A nanobody against the ribonuclease P protein component

The target was the protein component of ribonuclease P from Crocinitomicaceae, part of the enzyme that trims the leader from precursor tRNA. The site combined a largely hydrophobic stretch of beta sheet, a helix bearing both charged and nonpolar side chains, and a basic loop.

Target sequence: MNQGFGKEYKLCSRKIIDALFNEGEGIKSYPFMIRYQITSLPKEIPFQIVITAPKRNFKRAVDRNRIKRLMREVFRKNRHQLEERLQKSNQQLALFIMYTGREMPDYSLIELKLQKALLKLNEALQIEN

Starting nanobody: EVQLVESGGGLVQPGGSLRLSCAASGFTFSDYYMSWVRQAPGKGLEWIGRISTDGSPKYNPSLESLVTISRDNSKNTLYLQMNSLRAEDTATYYCARAEYPVGMWSELLDYWGQGTTVTVSS

Predicted starting complex, target first:
Amino acid sequence: MNQGFGKEYKLCSRKIIDALFNEGEGIKSYPFMIRYQITSLPKEIPFQIVITAPKRNFKRAVDRNRIKRLMREVFRKNRHQLEERLQKSNQQLALFIMYTGREMPDYSLIELKLQKALLKLNEALQIEN
Amino acid sequence: EVQLVESGGGLVQPGGSLRLSCAASGFTFSDYYMSWVRQAPGKGLEWIGRISTDGSPKYNPSLESLVTISRDNSKNTLYLQMNSLRAEDTATYYCARAEYPVGMWSELLDYWGQGTTVTVSS
């Protein structure tokens, strides 16, 4: 059982990111925007993910890094259903999640809203199967 | 400091063609996606298209037959070729930068030029 959220889960392939935006699907669940695509990944893991906050809304790197840290922690605690689904279907997922809110969030806001967004993602993946 | 400077705008007759340029500095141009966006007087922003780091473009479907986006990474320059121009193409044209290929989501473009104005009039 994977207990961490290591570098192997970081989506870095430009090719996969391009395809994610050209051919992938979108979910809007304010304050999050999600792009996702079932696709082959360069490692034998269920998903790879980009977690980000845009420079346009948050000029200071410390603010963006805090937002990303909160999002990563919430995602780490709530990834089990997604992983189980992908493993059962023998599928891999490219995933992009961005915070689009204009105010600095706290943990409680991120937890509530990202859980809702992940529920939408899991429902969308269920339909595609 | 990131800078994007558009040029090549001006007055053109209907049916004419025009090529806009965007000179980029202050960042590694070849690492970024680039977009063209326009705003007609009194109207909202309209995404024209984007171009990936390898030169692969994607266009707004309503404009695809009228425009060509290209880039020259050796000159740090982005281009927009427009053909068969009409009065409704009168607008300020902006180039904009993105870390990700999110062109249709213009609120996610992190740096914008000041724009160059194109007027299509007889």

Numbering ran sequentially along each chain, without an antibody scheme. On the target, the helix included Arg14, Ile17, Asp18, Phe21 and Asn22; the strands included Met33, Val50, Thr52, Phe96 and Met98; and the loop included Pro54 through Asn57.

Every structure, and every verdict that binding rose, fell or held, came from computation rather than measurement. Each round made replacements in the nanobody and compared the result with the parent sequence, meaning the best design up to that point.

Round 1. Glu107Phe + Leu108Gln changed neighbors in CDR3, the third binding loop. The glutamate had grazed target Arg56, and the leucine had rested on target Met98. The variant came out behind in the prediction and could not be placed reliably on the target. A polar amide was plausibly a poorer partner for methionine, though either replacement could have been responsible.

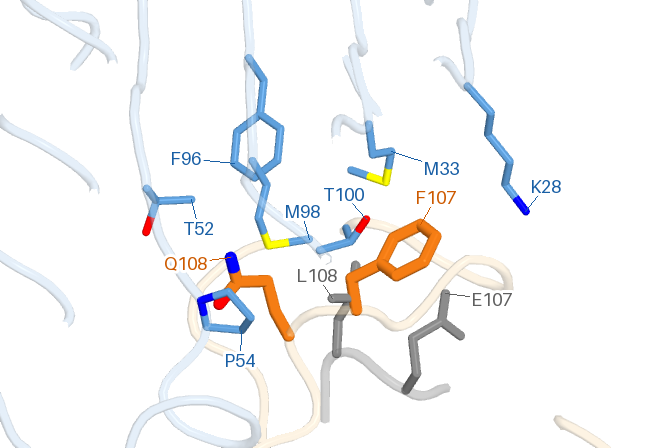
Glu107Phe + Leu108Gln near target Met33, Pro54, Phe96 and Met98, with old side chains gray, new ones orange and target residues blue. These views use one predicted model apiece and draw its polar contacts as dashes; the discussion ignores those that don't recur across predictions.

Round 2. Tyr100Ala + Trp105Pro exchanged two CDR3 aromatics. The tyrosine had lain against target Val50, Thr52 and Phe96, and the tryptophan against target Lys28 and Met33. The calculation strongly disfavored the pair and gave no dependable complex. Removing both side chains probably left much of the hydrophobic sheet uncovered.

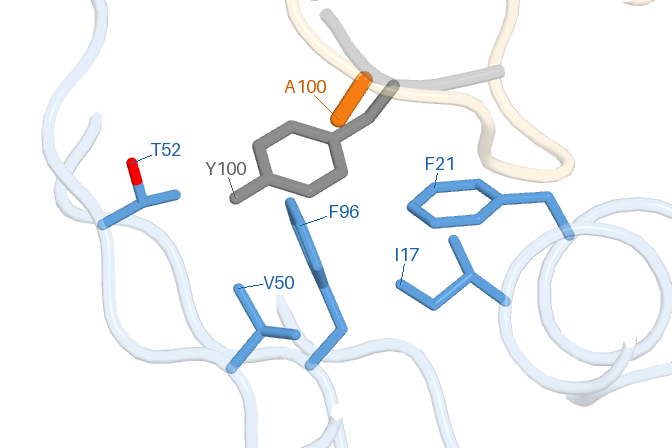
Tyr100Ala beside target Val50, Thr52 and Phe96.

Round 3. Glu107Tyr + Asp110Trp put aromatics in place of two CDR3 acids, the first lightly touching target Arg56 and the second leaning on target Lys55. This design was predicted to bind far worse, and its contacts remained uncertain. Losing negative charge beside a basic loop was one possible cause, and crowding by the rings was another.

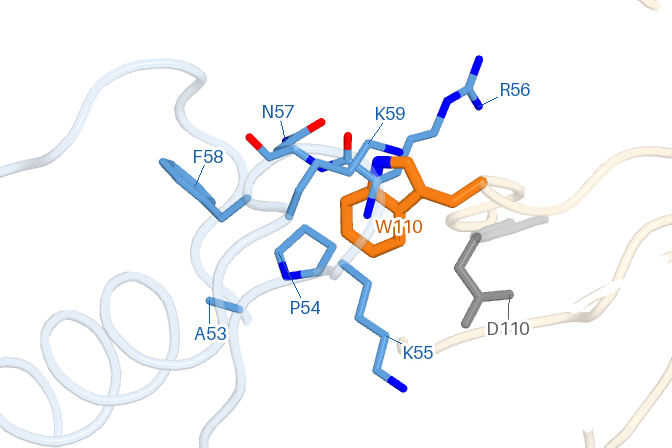
Asp110Trp beside target Pro54, Lys55, Arg56 and Asn57.

Round 4. Tyr100Val altered only the CDR3 residue that covered target Val50, Thr52 and Phe96. It came out far behind in the prediction, with no trustworthy placement. Valine is hydrophobic but short and branched, so the result suggested that nonpolar character was not enough here without the reach and flat face of tyrosine.

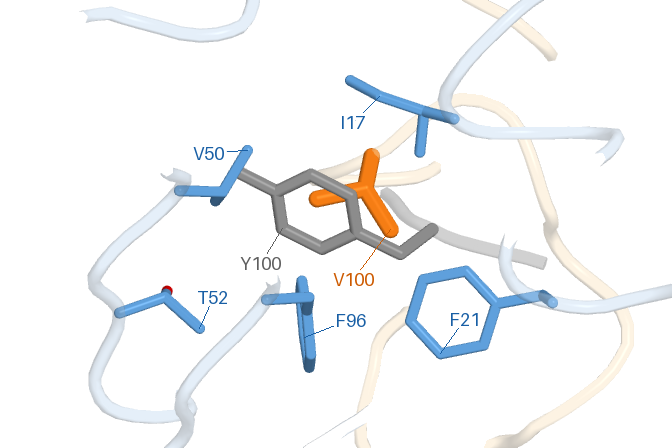
Tyr100Val among target Ile17, Phe21, Val50, Thr52 and Phe96.

Round 5. Pro101Tyr replaced a CDR3 proline that sat against Ile17 and Phe21 on the target helix. The calculation favored it, and it became the parent sequence. The tyrosine lay against target Arg14 and Ile17, while binder Arg50 traded a hydrogen bond to target Asn22 for a salt bridge with target Asp18. New hydrogen bonds also joined binder Glu99 to the backbone of target Lys55, and binder Tyr100 to target Thr52. The gain may have owed as much to this wider resettling as to the ring itself.

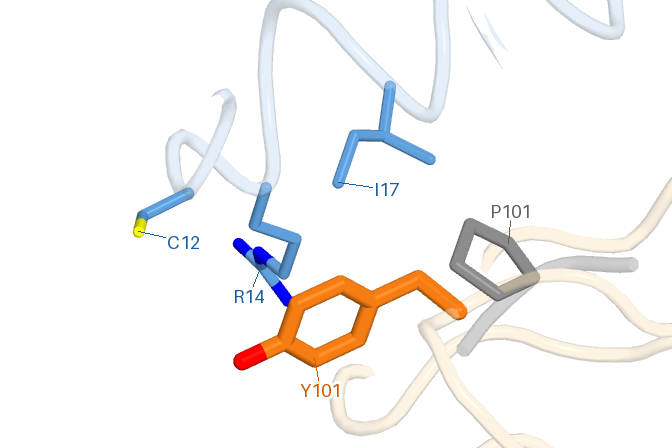
Pro101Tyr beside target Cys12, Arg14 and Ile17.

Round 6. Arg50Ser changed the CDR2 residue that now formed the salt bridge with target Asp18. Predicted binding was far worse, and no convincing arrangement of the two proteins emerged. Serine has neither the charge nor the length of arginine, so loss of the ion pair was the likely explanation.

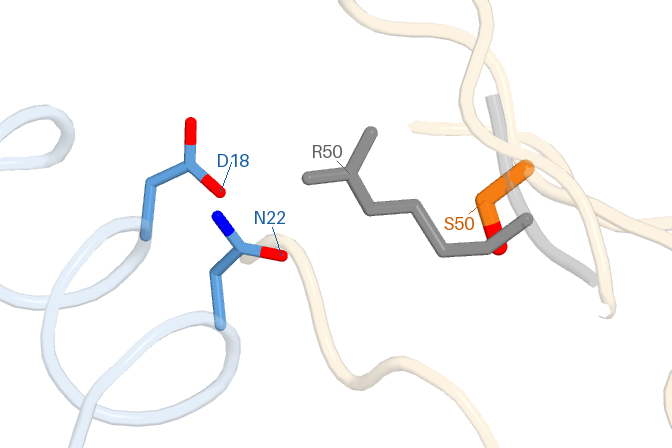
Arg50Ser with target Asp18 and Asn22.

Round 7. Glu99Asp + Tyr100Gln involved two CDR3 hydrogen bonds: the glutamate's to the backbone of target Lys55, and the tyrosine's to target Thr52, made as it lay across the sheet. The pair was heavily disfavored by the calculation, which left the new contacts unresolved. A shorter acid might have fallen short of the backbone, and glutamine offered no aromatic surface, but this round could not separate the two effects.

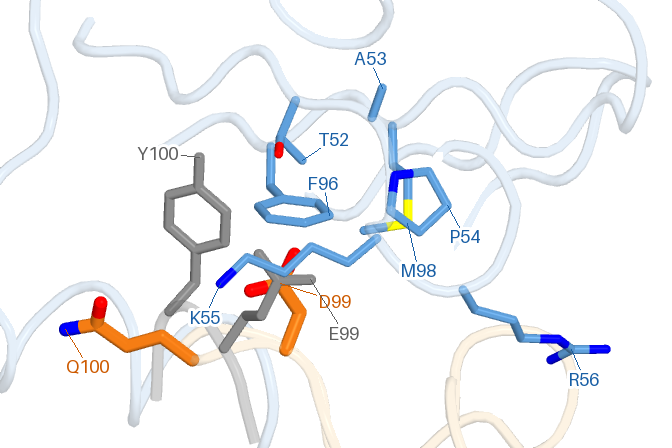
Glu99Asp + Tyr100Gln near target Thr52, Lys55 and Phe96.

Round 8. Thr53Tyr enlarged a CDR2 residue that had been hydrogen-bonded to target Arg14. In the prediction it finished far behind the parent sequence, without a reliable binding geometry. Both side chains carry a hydroxyl, but tyrosine holds it much farther out, which may have broken the bond or crowded the arginine.

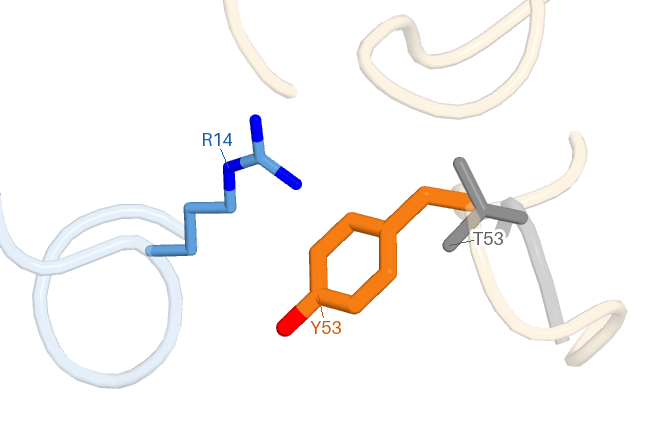
Thr53Tyr beside target Arg14.

Round 9. Tyr100Phe + Leu109Asp, both in CDR3, removed the hydroxyl from the ring bonded to target Thr52 and put an acid where leucine had skimmed target Arg56. The variant was predicted to bind much worse, and its position on the target was unclear. Keeping the ring was not sufficient in this combination. The missing hydrogen bond could have mattered, as could a loop disturbed by the new charge.

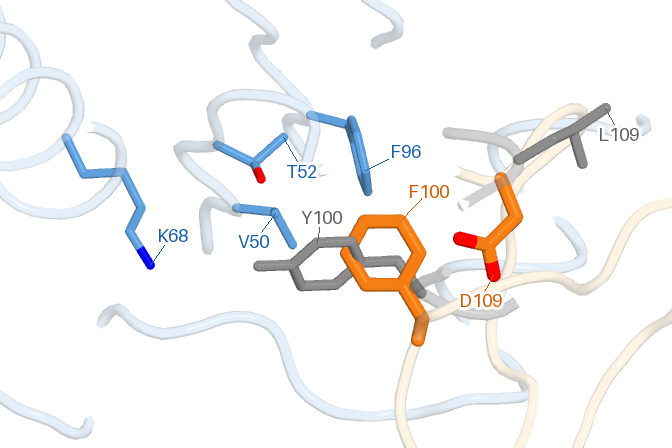
Tyr100Phe + Leu109Asp with target Val50, Thr52, Lys68 and Phe96.

Round 10. Ser106Pro replaced a CDR3 serine that was hydrogen-bonded to target Arg56 through both backbone and side chain. It came out about level in the prediction, so the parent sequence kept its serine. Proline preserved the backbone bond, which suggested that the serine hydroxyl contributed little.

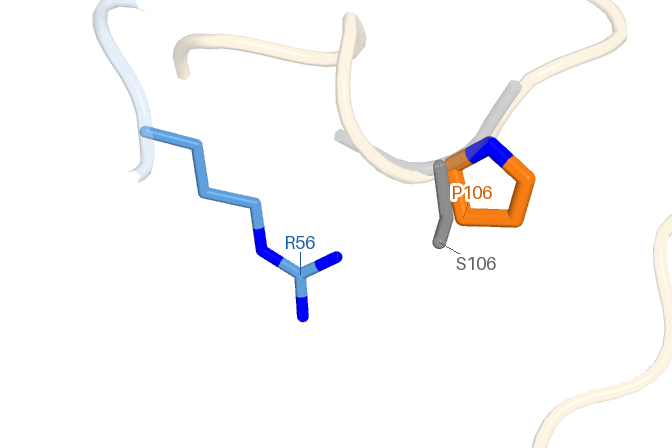
Ser106Pro beside target Arg56.

Round 11. Gly103Thr + Ser106Leu changed that same partner of target Arg56, together with a CDR3 glycine that had no consistent contact. The pair came out ahead in the prediction, and both replacements were carried forward. The contacts did not explain why: the threonine had no regular partner, and the leucine only brushed target Arg56. An effect on loop shape was possible, since threonine restricts a backbone more than glycine does, but neither replacement could be credited alone.

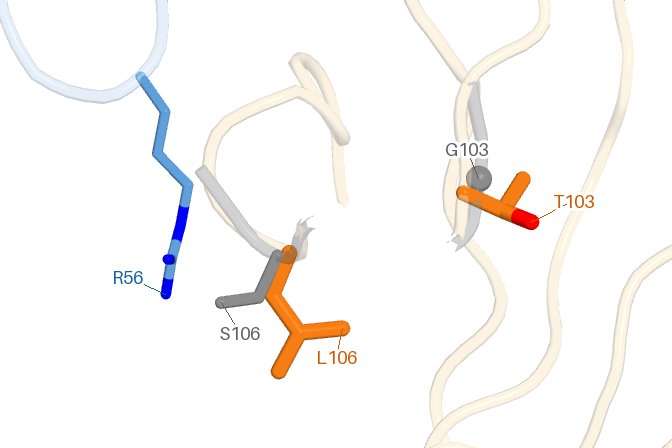
Gly103Thr + Ser106Leu with target Arg56.

Round 12. Met104Pro altered a CDR3 methionine that nestled against target Phe21. The calculation disfavored it by a wide margin and produced no credible placement. Methionine can mold itself around an aromatic ring, whereas proline is short and constrains the backbone, so both the contact and the loop shape may have suffered.

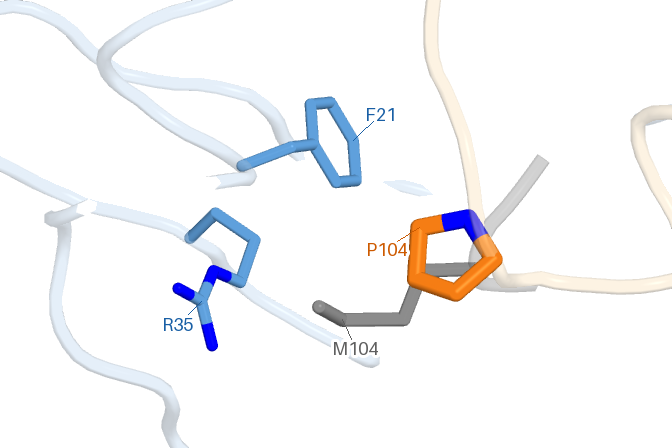
Met104Pro near target Phe21 and Arg35.

Round 13. Lys58Ser + Glu107Ile changed a CDR2 lysine lying against target Asn22 and the CDR3 glutamate, which by now rested on target Pro54 and Met98. This variant fell far behind in the prediction, and its interface could not be read with confidence. Serine may have been too short to reach the helix, and isoleucine removed a negative charge near the basic loop; their shares were unknown.

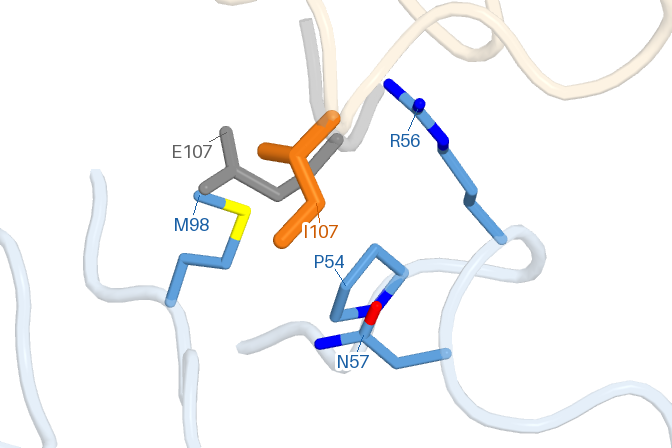
Glu107Ile among target Pro54, Arg56, Asn57 and Met98.

Round 14. Tyr101Pro + Val102Gly changed adjacent CDR3 residues. The tyrosine had contacted target Arg14 and Ile17, and the valine target Phe21 and Phe96. The design was predicted to bind better and became the parent sequence. The proline met target Arg14, Ile17 and Asp18, while the glycine lightly touched target Asp18, Phe21 and Asn22. Binder Thr103 settled onto target Phe21, and target Arg14 gained a hydrogen bond from the backbone of binder Asp31 while losing contact with binder Tyr33. Because tyrosine had outdone proline when valine was next door, glycine may have allowed a turn that suited proline, although it was never tested alone.

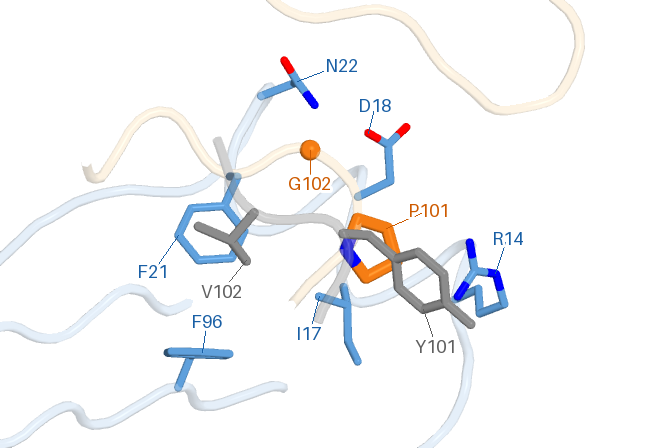
Tyr101Pro + Val102Gly with target Arg14, Ile17, Asp18, Phe21 and Asn22.

Round 15. Glu99Asp shortened by one carbon the CDR3 acid that lay along target Lys55 and hydrogen-bonded to its backbone. The calculation strongly disfavored it. Aspartate scarcely reached that lysine, and contacts also vanished between binder Thr103 and target Phe21, and between binder Leu108 and target Pro54. With the charge unchanged, length appeared to be what mattered, perhaps because this bond helped position the whole loop.

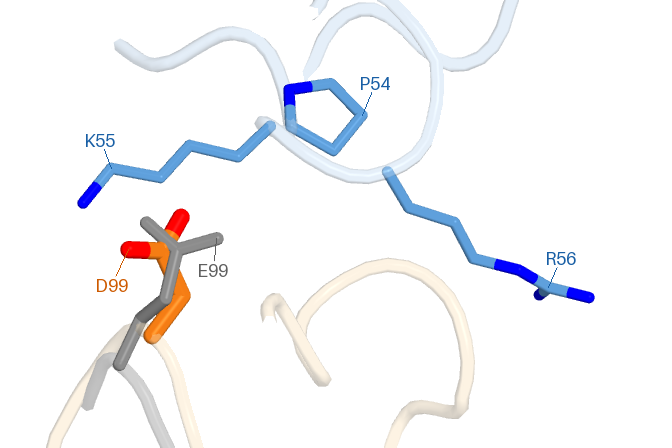
Glu99Asp beside target Pro54, Lys55 and Arg56.

Round 16. Glu107Val changed only the CDR3 glutamate resting on target Pro54 and Met98. It was predicted to bind far worse. Valine kept both partners, yet binder Pro101, Met104 and Trp105 lost contact with target Asp18, Phe21 and Ile34, respectively. Every variant lacking this glutamate had trailed, suggesting that its charge or its flexible, slender shape helped seat CDR3.

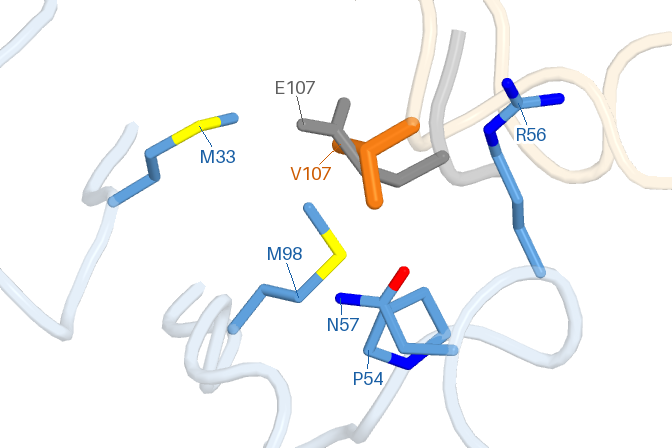
Glu107Val near target Met33, Pro54, Arg56 and Met98.

Round 17. Glu99Ser + Tyr100His replaced the CDR3 residues bonded to the backbone of target Lys55 and to target Thr52. The result came out far behind in the prediction. Serine made no lasting contact, and histidine retained target Phe96 but not Val50 or Thr52. Binder Met104 also left target Phe21, while binder Tyr111 gained a hydrogen bond to target Lys55. The smaller side chains apparently could not span sheet and loop, and the new bond did not compensate.

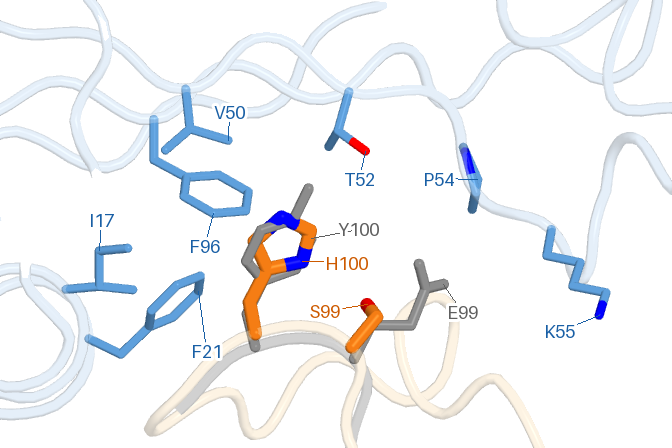
Glu99Ser + Tyr100His with target Val50, Thr52, Lys55 and Phe96.

Round 18. Tyr33Phe + Gly102Ala took the hydroxyl from a CDR1 tyrosine lying against target Asp18, and added a methyl to the CDR3 glycine that skirted target Asp18, Phe21 and Asn22. The pair was sharply disfavored by the calculation. Phenylalanine hardly met the aspartate, and alanine found no stable partner. Binder Pro101 gained contact with target Phe21, but the binder lost its Arg50 salt bridge and the hydrogen bonds made by Asp31 and Glu99. Either small change might have shifted a close fit against the helix.

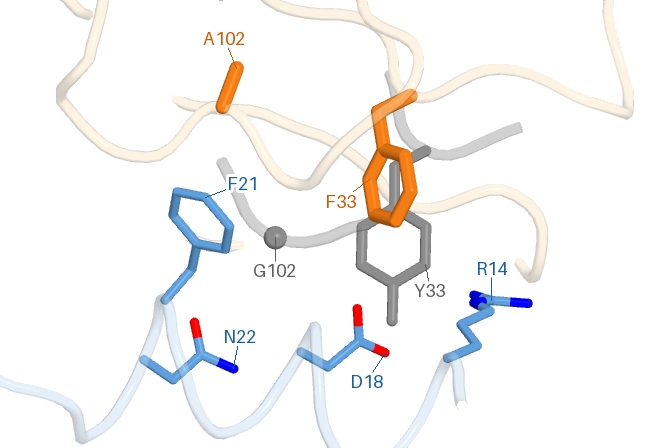
Tyr33Phe + Gly102Ala near target Arg14, Asp18, Phe21 and Asn22.

The best design overall was the one from round 14, which was predicted to bind far better than the start and had a confidently modelled interface. Position 101 had returned to proline, leaving Val102Gly + Gly103Thr + Ser106Leu as the net change.

Final nanobody: EVQLVESGGGLVQPGGSLRLSCAASGFTFSDYYMSWVRQAPGKGLEWIGRISTDGSPKYNPSLESLVTISRDNSKNTLYLQMNSLRAEDTATYYCARAEYPGTMWLELLDYWGQGTTVTVSS

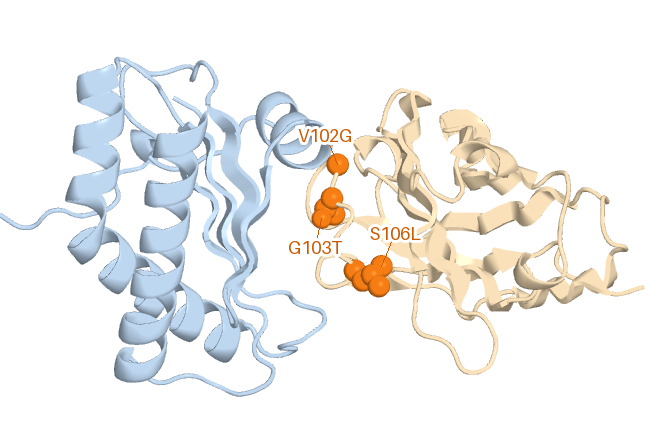
The final complex, with the target pale blue, the binder pale orange and side chains that differ from the start as orange spheres.

The predictions favored a binder whose CDR3 covered the target's hydrophobic surface with large side chains. Binder Tyr100 supplied a ring against target Val50 and Phe96 and a hydrogen bond to target Thr52. Binder Trp105 spread from target Phe21 across Met33, Phe96 and Met98, flanked by binder Met104 and Leu108, although the tryptophan and leucine were only ever replaced alongside other residues.

Around that patch, the calculation favored polar side chains of particular lengths: in the binder, arginine at 50 for target Asp18, a small threonine at 53 near target Arg14, and full-length glutamates at 99 and 107 by the basic loop. Against the helix, it preferred a compact proline, glycine and threonine at binder positions 101 to 103, while position 106 tolerated quite different residues.

The changes to avoid, according to the predictions, were shortening binder Arg50, Glu99 or Tyr100, adding a bulky ring at 53, placing proline at 104, and exchanging the acids near the basic loop for hydrophobic side chains.